The surface this binder covers is a patchwork of short helices and loops on mycothiol acetyltransferase, an enzyme from Actinomycetes. Arginines and aspartates lie there among nonpolar side chains.

The target's sequence is: MPPVVRRTLSRFDTPRALRALSVWTPADAPAGGLHPGDVGWLLRHADATVHLWVDARGTGRPDPRLDPRHDAAAPVAVGFLDGRVLRVTAAPDADLGALAADAEELLVPGIDRSDGLPVPGWHPHPEETRLVLSWTPQPVTTRAEPVGEPDAADRVLIHRAAFPGSKFGLKHWETMRAAPAGHMSVETLVRTPDGDPAAAATGWFAGAGRCALLEPVGTHPDHRGHGYGRDAVLGTCAALADRGASAVAVVTPAHNEAAVALYTSAGFTVVRENRDWIRPRRA

We start from this 67-residue minibinder: FDPNWLPFKTRVLLIDEDGNEKLIDAEVFISLGPEEEIVYVRDEKTGKLYRVSDYRIEEDKLVAVIE

Backbone model:
Amino acid sequence: MPPVVRRTLSRFDTPRALRALSVWTPADAPAGGLHPGDVGWLLRHADATVHLWVDARGTGRPDPRLDPRHDAAAPVAVGFLDGRVLRVTAAPDADLGALAADAEELLVPGIDRSDGLPVPGWHPHPEETRLVLSWTPQPVTTRAEPVGEPDAADRVLIHRAAFPGSKFGLKHWETMRAAPAGHMSVETLVRTPDGDPAAAATGWFAGAGRCALLEPVGTHPDHRGHGYGRDAVLGTCAALADRGASAVAVVTPAHNEAAVALYTSAGFTVVRENRDWIRPRRA
Amino acid sequence: FDPNWLPFKTRVLLIDEDGNEKLIDAEVFISLGPEEEIVYVRDEKTGKLYRVSDYRIEEDKLVAVIE
């Protein structure tokens, strides 16, 4: 029997994966390639799936009144195929070699990066790094307001404007919020004095005493330079802190100087640098 | 239920110790933070709360073995 077993979960069957990620999340930063909020954001796609690895050597036997393929074994990792990237967070004591061996089935030719799981023969990306920035609870002043039901179209508008080429729409918004992780989310929006939608942020609670996550954060390009993005970030951070988060993190490419400046102006500090493992090219 | 729970509404098939089944509309609560997984189901009609010992999620319902 292999040391780990992998289950492919539908987007509705994610509560165990979300709970596992919550338990593994430290007080001050995300644990690995996935935070519960990364799953929450990625599940805006109706056909998305989540991979859950469990300890095949566990002593628990599934209750026979449930499907025999259900098992009570403890989670050891959660994974998500995000475009070209396999993203993984493993339990602190997980056997990474066993995970990598089992994950080989997922590493089809279109997957050429691994975030959070070293793959034998792959190498750290030679140039690209991502920064993990972290904010600890502190008093804030912000113009941000919670996103209400009538604000959904404006929330979508801000995201599409801030991320050219994005296909994010009301259907994605509804799908994300209906998925189990939607209940972990906090949504804020900032308007100009004239009422125009200016900036928005989504935050993801991971449990009291656990680091929360921002994903995504956007400022409408017509409204940059007025602090609206910082307001959305701080409003979301305050709401997460009020819910009991010990810190709030955000992850951004190191080369995104505007984002880094925004977060540092809001009181975030860099706590980690991260590189994906990349598939070697054939000669 | 406090912020440390993952709540969601779904159809729930309750299965008791004797194998008796009951389909209800319910709110499910799964603990987020503690290392021990704790799961409750609350019947929307009656407010009755069940402690769940094991469960599986299907596309349109949760199948729960109750204590």

Every structure and every change in binding here comes from computation, with nothing measured. Each variant is compared with its parent, the best design up to that point, and substitutions are always in the binder.

We begin with isoleucine in place of Leu32 and glutamine in place of Arg56. The loop leucine rests on target Ser22 and Met184, while the arginine, on strand 5, only grazes target Leu66 and His70. The variant ranks far worse, with no reliable placement on the target. Branching nearer the backbone may fit poorly at 32, but either substitution could be responsible.

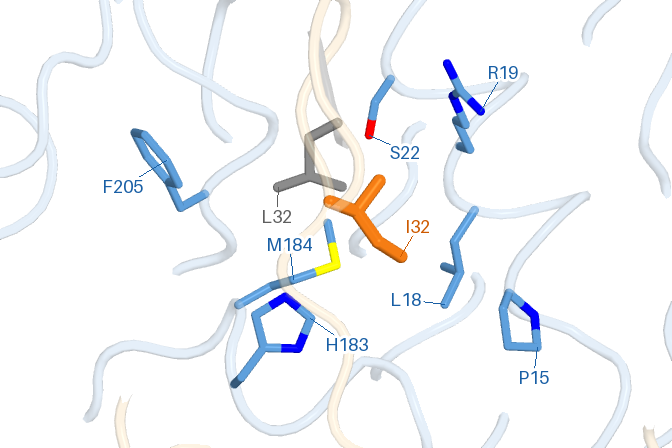
Isoleucine in place of Leu32 near target Ser22 and Met184, with the old side chain gray, the new one orange and target residues blue. Each close-up shows one of several predicted models, with close polar atoms joined by dashes; the text follows the consensus of the predictions, so the two can differ.

Next come tyrosine in place of Ser31 and phenylalanine in place of Asp54. The serine, on strand 2, hydrogen-bonds to target Arg19 through backbone and side chain; the aspartate, on strand 5, lies against target Asp63 and Leu66. This pair ranks far worse, and its binding position is uncertain. Large rings may crowd sites that held small polar groups.

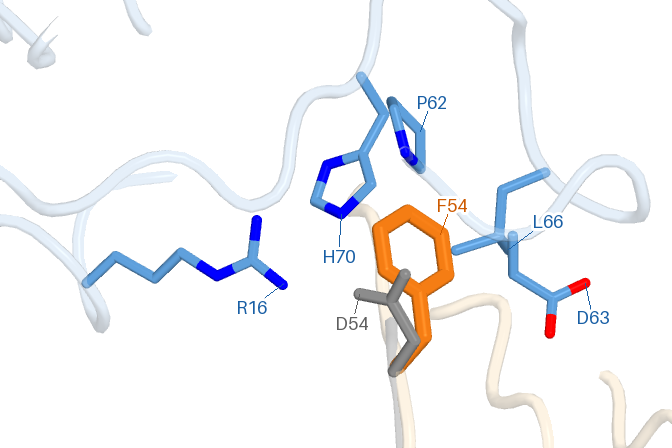
Phenylalanine in place of Asp54, overlaid on the parent's pose near target Asp63, Leu66 and His70.

Now take valine in place of Pro7, which sits on strand 1 against target His183, and tyrosine in place of Arg56, at the fringe of target Leu66 and His70. The result ranks far better and becomes the parent. Val7 still meets His183, and Tyr56 finds no lasting partner, but the binder's Phe8 gains target Pro180 and its Ile57 gains target Phe12. Both new residues favor strands, so they may help position their neighbors. We cannot divide the credit.

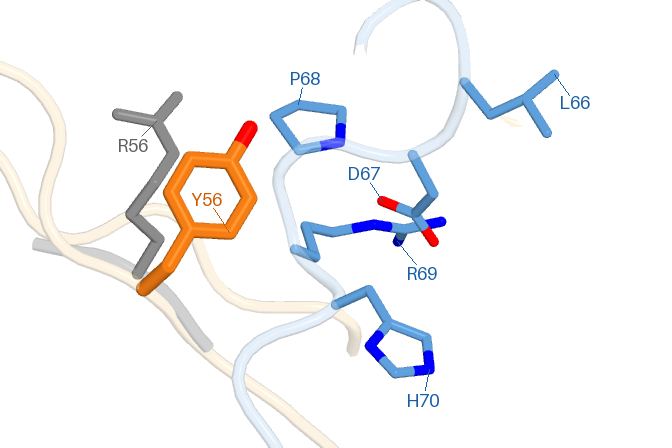
Tyrosine in place of Arg56, beside target Leu66, Asp67 and His70.

Two loops change with tyrosine in place of Asn4 and tryptophan in place of Asp60. The asparagine hydrogen-bonds to the backbone of target Ala208, and the aspartate just brushes target Phe12. Together they rank far worse, leaving no trustworthy model of the complex. Losing the amide's hydrogen bond is a plausible cause, as is the tryptophan's bulk.

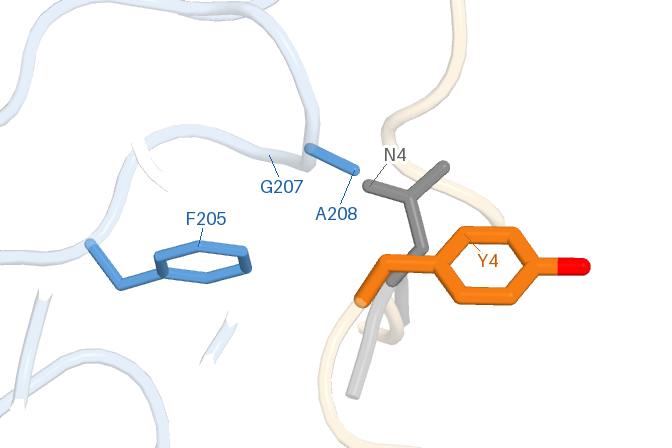
Tyrosine in place of Asn4, near target Phe205, Gly207 and Ala208.

Consider phenylalanine in place of Leu6, with aspartate in place of Glu59. The leucine, on strand 1, nestles among target Pro15, Leu18 and Met184; the loop glutamate hardly reaches target Phe12. This variant ranks far worse. Phe6 keeps Leu18 and Met184 but trades Pro15 for Arg19, and Asp59 has no stable contact. The binder's Ile30 picks up Pro15, while its Leu32 leaves target Gly207. Perhaps the ring is the wrong shape for this nonpolar patch.

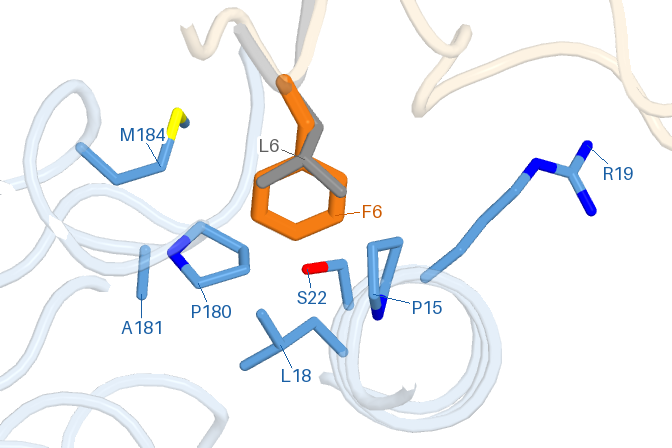
Phenylalanine in place of Leu6, among target Pro15, Leu18, Arg19 and Met184.

Then we have tyrosine in place of Leu32, which in this parent touches target Gly207, and valine in place of Asp60, at the edge of target Phe12. The combination ranks far worse and cannot be placed with confidence. Position 32 may need leucine's shape, though both positions have fared poorly before, and neither has been changed alone.

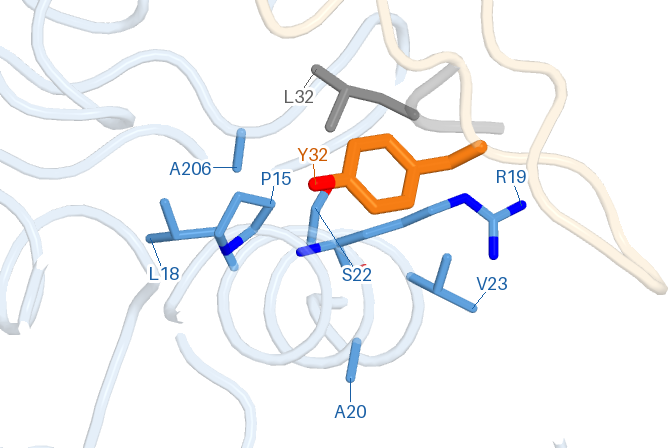
Tyrosine in place of Leu32, overlaid on the parent's pose near target Arg19, Ser22 and Ala206.

The next variant has aspartate in place of Gly33 and alanine in place of Tyr55. The loop glycine's backbone bonds to target Arg19. The tyrosine, on strand 5, lies against target Arg16 and hydrogen-bonds to it through backbone and side chain. It ranks worse. Asp33 retains the Arg19 bond, although the binder's Glu35 loses its own, and Ala55 gives up Arg16 for a backbone bond to target His70. New contacts nearby apparently fail to make up for the ring and hydroxyl, or for glycine's flexibility.

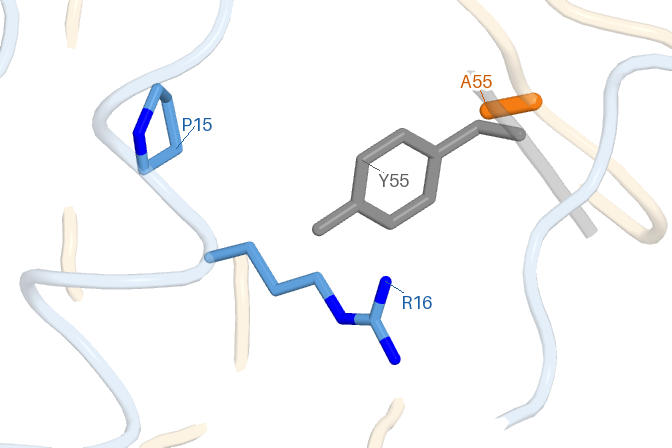
Alanine in place of Tyr55, beside target Pro15 and Arg16.

What about leucine in place of Phe8 and tyrosine in place of Val65? The phenylalanine, on strand 1, spans target Pro15 and Pro180; the valine, on strand 6, has no consistent partner in this parent. The variant ranks far worse. Leu8 reaches only Pro180, and the binder's Leu6 loses target Leu18. Tyr65 meets target Asp67, and the binder's Tyr56 bonds to Asp67 and target Arg69. Those gains probably matter less than the weakened packing along strand 1.

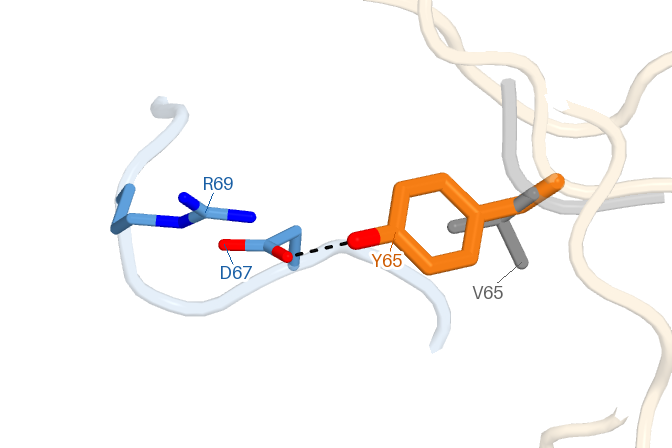
Tyrosine in place of Val65, near target Asp67 and Arg69.

Here is a single substitution, methionine in place of Pro34, a loop residue that skims target Arg19, Val23 and Arg210. It ranks better, and we carry it forward. Met34 bonds to Arg19 through its backbone, and the binder's Ile30 and Ser31 also gain contacts with that arginine. The binder's Asn4 reaches target Phe205, while its Ile57 leaves target Phe12. Removing proline's constraint may let the loop settle around Arg19, so the benefit need not come from methionine's side chain.

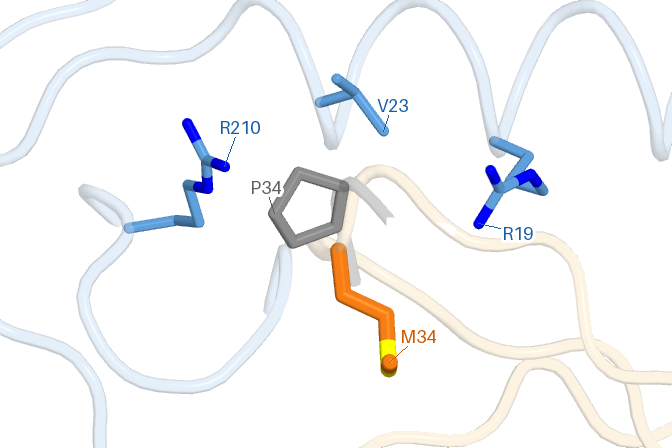
Methionine in place of Pro34, near target Arg19, Val23 and Arg210.

Now two original residues return: proline in place of Val7, which touches target His183, and arginine in place of Tyr56, which by now rests on target Leu66, Asp67 and His70. The reversal ranks worse. Pro7 keeps His183, Arg56 keeps only Asp67, and the binder's Pro3 loses a backbone bond to target Arg243. This supports the valine and tyrosine as a pair, and suggests that a ring covers the target's loop better than a long charged chain.

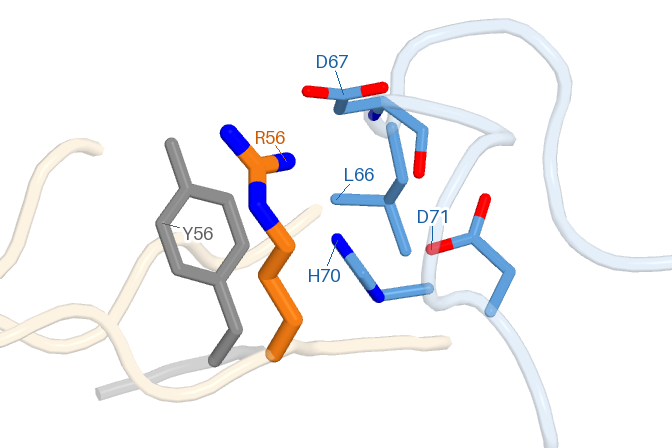
Arginine in place of Tyr56, beside target Leu66, Asp67 and His70.

With valine in place of Ile57, we shorten a strand 5 residue that contacts target Asp13 and Pro15. The ranking is about the same, and the parent stays. Val57 touches target Phe12 and Asp13, while the binder's Ile30 takes over Pro15. That handover may explain why the missing carbon matters so little.

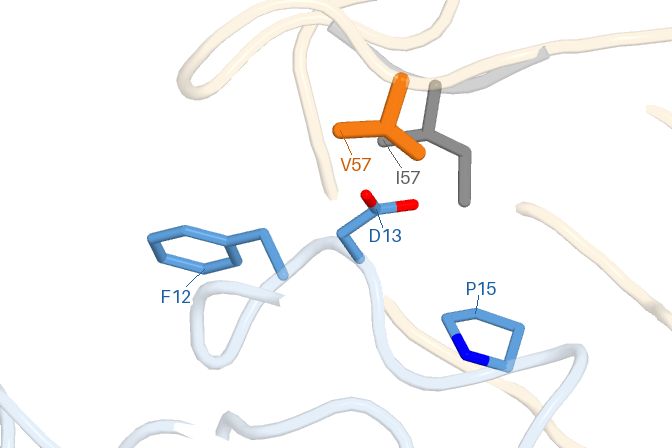
Valine in place of Ile57, near target Phe12, Asp13 and Pro15.

Take aspartate in place of Ser31, a hydrogen-bonding partner of target Arg19, with tyrosine in place of Ile57, still against target Asp13 and Pro15. This ranks worse. Asp31 keeps only the backbone bond, and Tyr57 lies on target Phe12 and Asp13. The binder's Leu32 loses target Ser22 and Met184, and its Asn4 loses target Phe205. An acid beside an arginine sounds attractive, but here it may unsettle the adjoining loop.

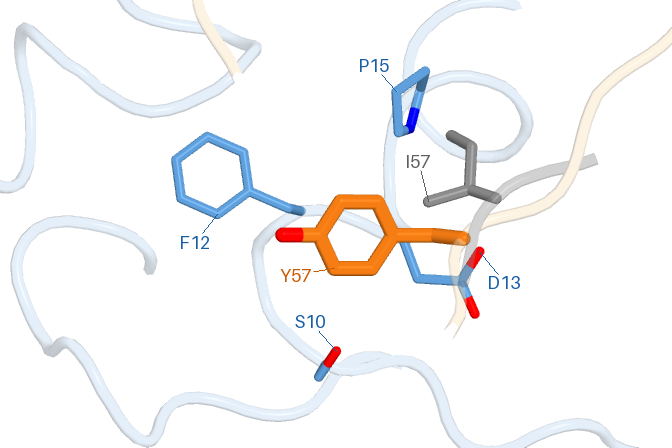
Tyrosine in place of Ile57, near target Ser10, Phe12, Asp13 and Pro15.

We turn to histidine in place of Phe8, which bridges target Pro15 and Pro180, and glutamine in place of Glu36, a loop residue whose backbone bonds to target Arg19. The pair ranks worse. His8 holds only Pro180, Gln36 scarcely reaches Arg19, and the binder's Leu6 loses target Met184. Like leucine, histidine may be too small to cover both prolines, though the lost bond could also contribute.

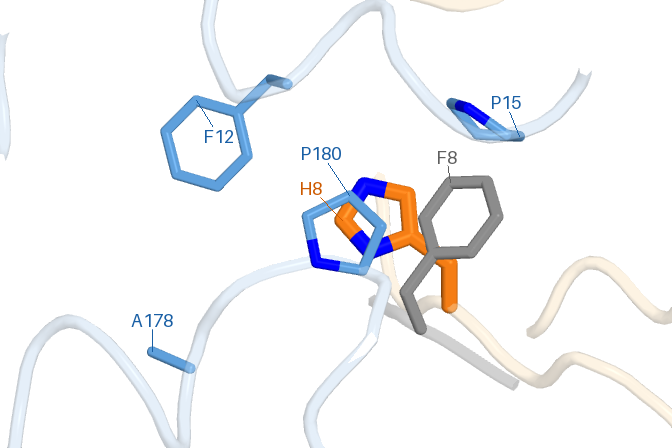
Histidine in place of Phe8, near target Phe12, Pro15 and Pro180.

Next is aspartate in place of Pro3, again with tyrosine in place of Ile57. The loop proline leans on target Arg243 and makes a backbone bond to it; the isoleucine touches target Asp13 and Pro15. The variant ranks better and is our new parent. Asp3 preserves the Arg243 contacts, and Tyr57 meets target Phe12 and Asp13. The binder's Phe8 gains Phe12 and its Ile30 gains Pro15, although its Asn4 packs less against target Ala208 and its Glu58 approaches the like-charged target Asp67. Aromatic packing around Phe12 may help, as may negative charge near Arg243. Since Tyr57 is accommodated here, suspicion for its earlier setback falls on Asp31.

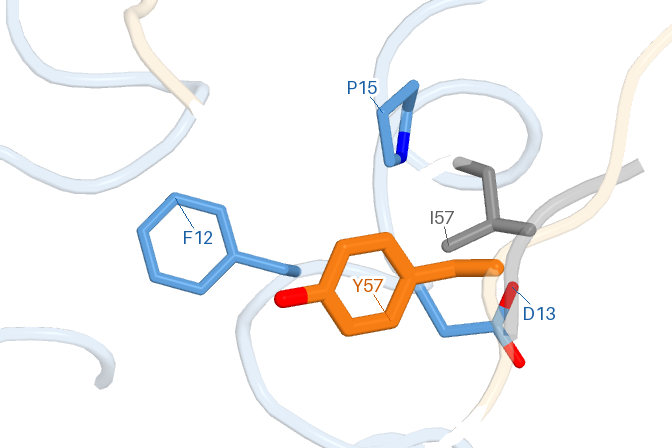
Tyrosine in place of Ile57, beside target Phe12, Asp13 and Pro15.

Now consider isoleucine in place of Glu36, here only glancing off target Arg19, and lysine in place of Tyr56, which covers target Leu66, Asp67 and His70. This ranks far worse, and the binder shifts. Ile36 contacts target Arg19, Ser22, Val23 and Arg210, while Lys56 touches His70 and target Ala72. Despite further gains along the way, the binder's Asn4 loses its bond to target Ala208, its Ile15 loses one to target Arg65, and its Phe8 leaves target Phe12. The new contacts seem to come at the expense of more useful ones.

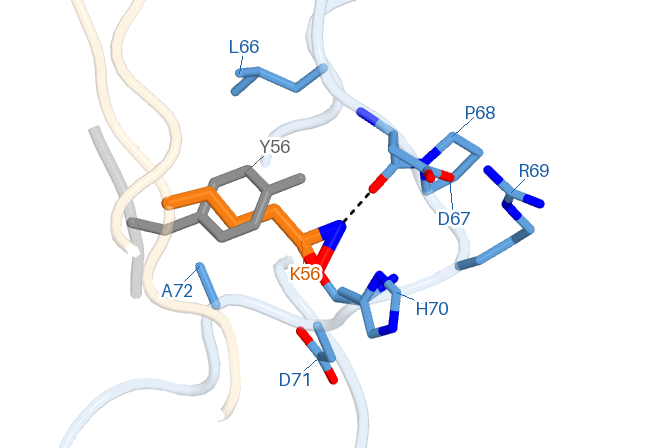
Lysine in place of Tyr56 near target Leu66, Asp67, His70 and Ala72, with the parent overlaid on the variant's pose.

Another variant puts alanine in place of both Val7, which touches target His183, and Phe8, which sits among target Phe12, Pro15 and Pro180. It ranks far worse. Ala7 still reaches His183, but Ala8 has no persistent contact. The binder's Tyr57 gains Pro15 and its Glu58 moves away from target Asp67, evidently without making up the loss. The missing ring is the likelier cause.

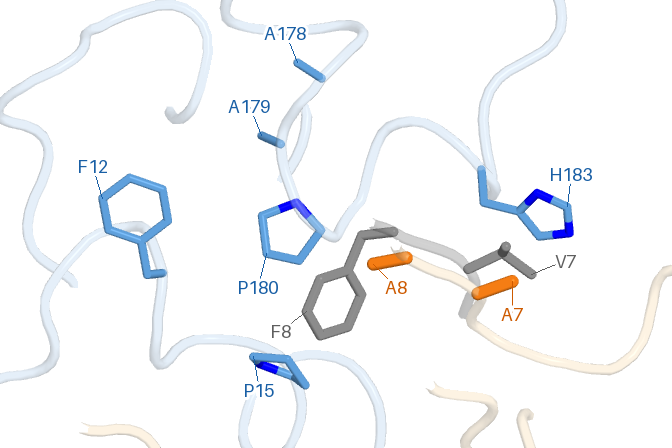
Alanines in place of Val7 and Phe8, near target Phe12, Pro15, Pro180 and His183.

Then comes glutamine in place of Val7, against target His183. The ranking is essentially unchanged, so valine stays. Gln7 keeps the packing and adds a hydrogen bond to His183. An exposed bond like this may merely replace one with water.

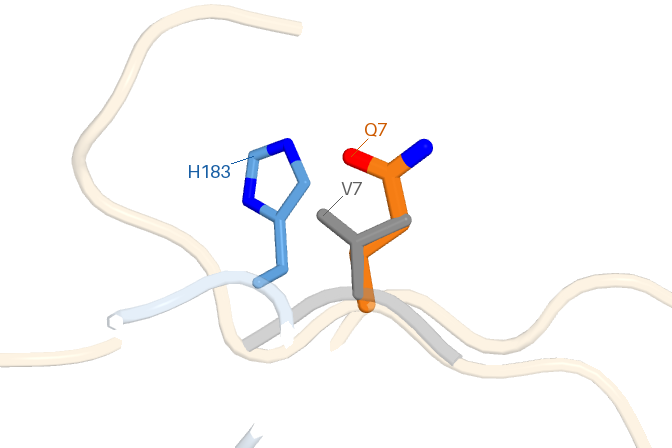
Glutamine in place of Val7, beside target His183.

The best design therefore carries Asp3, Val7, Met34, Tyr56 and Tyr57, and ranks far better than the start in predicted binding, with a confidently modelled interface.

Its sequence is: FDDNWLVFKTRVLLIDEDGNEKLIDAEVFISLGMEEEIVYVRDEKTGKLYRVSDYYYEEDKLVAVIE

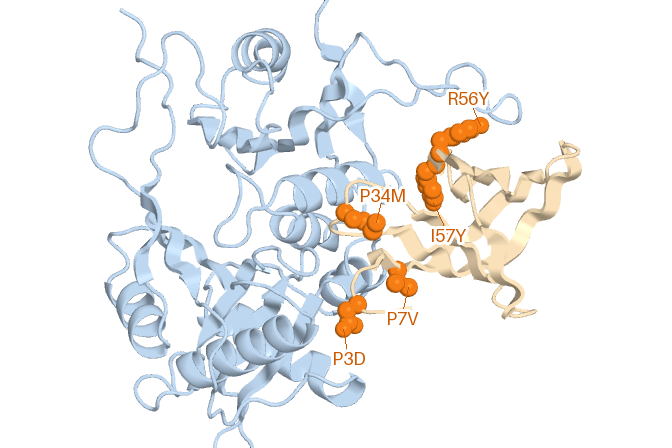
The final complex, with the target pale blue, the binder pale orange and side chains that differ from the start as orange spheres.

So what does this target want? Most substitutions came in pairs, so individual preferences remain inferences. The predictions favor a nonpolar center on the binder: Leu6 against target Pro15, Leu18 and Met184, a full aromatic ring at 8 among target Phe12, Pro15 and Pro180, and Leu32 by target Ser22 and Met184. Position 7 accepts valine or glutamine about equally.

Around that center, they favor hydrogen bonds to the target's arginines. The binder's Ser31 and the loop after it hold Arg19, with methionine preferred to proline at 34, and its Tyr55 holds Arg16. Near the binder's amino terminus, Asp3 sits by target Arg243 and Asn4 bonds to target Ala208. On strand 5, tyrosine at 56 suits target Leu66, Asp67 and His70, while 57 accommodates aliphatic or aromatic side chains near target Phe12.

The predictions argue against shrinking binder positions 8 or 55, putting rings at 4, 6, 31, 32 or 54, and placing an acid at 31 or a positive charge at 56. Above all, they favor keeping the central packing intact, since added contacts elsewhere repeatedly fail to compensate when it is disturbed.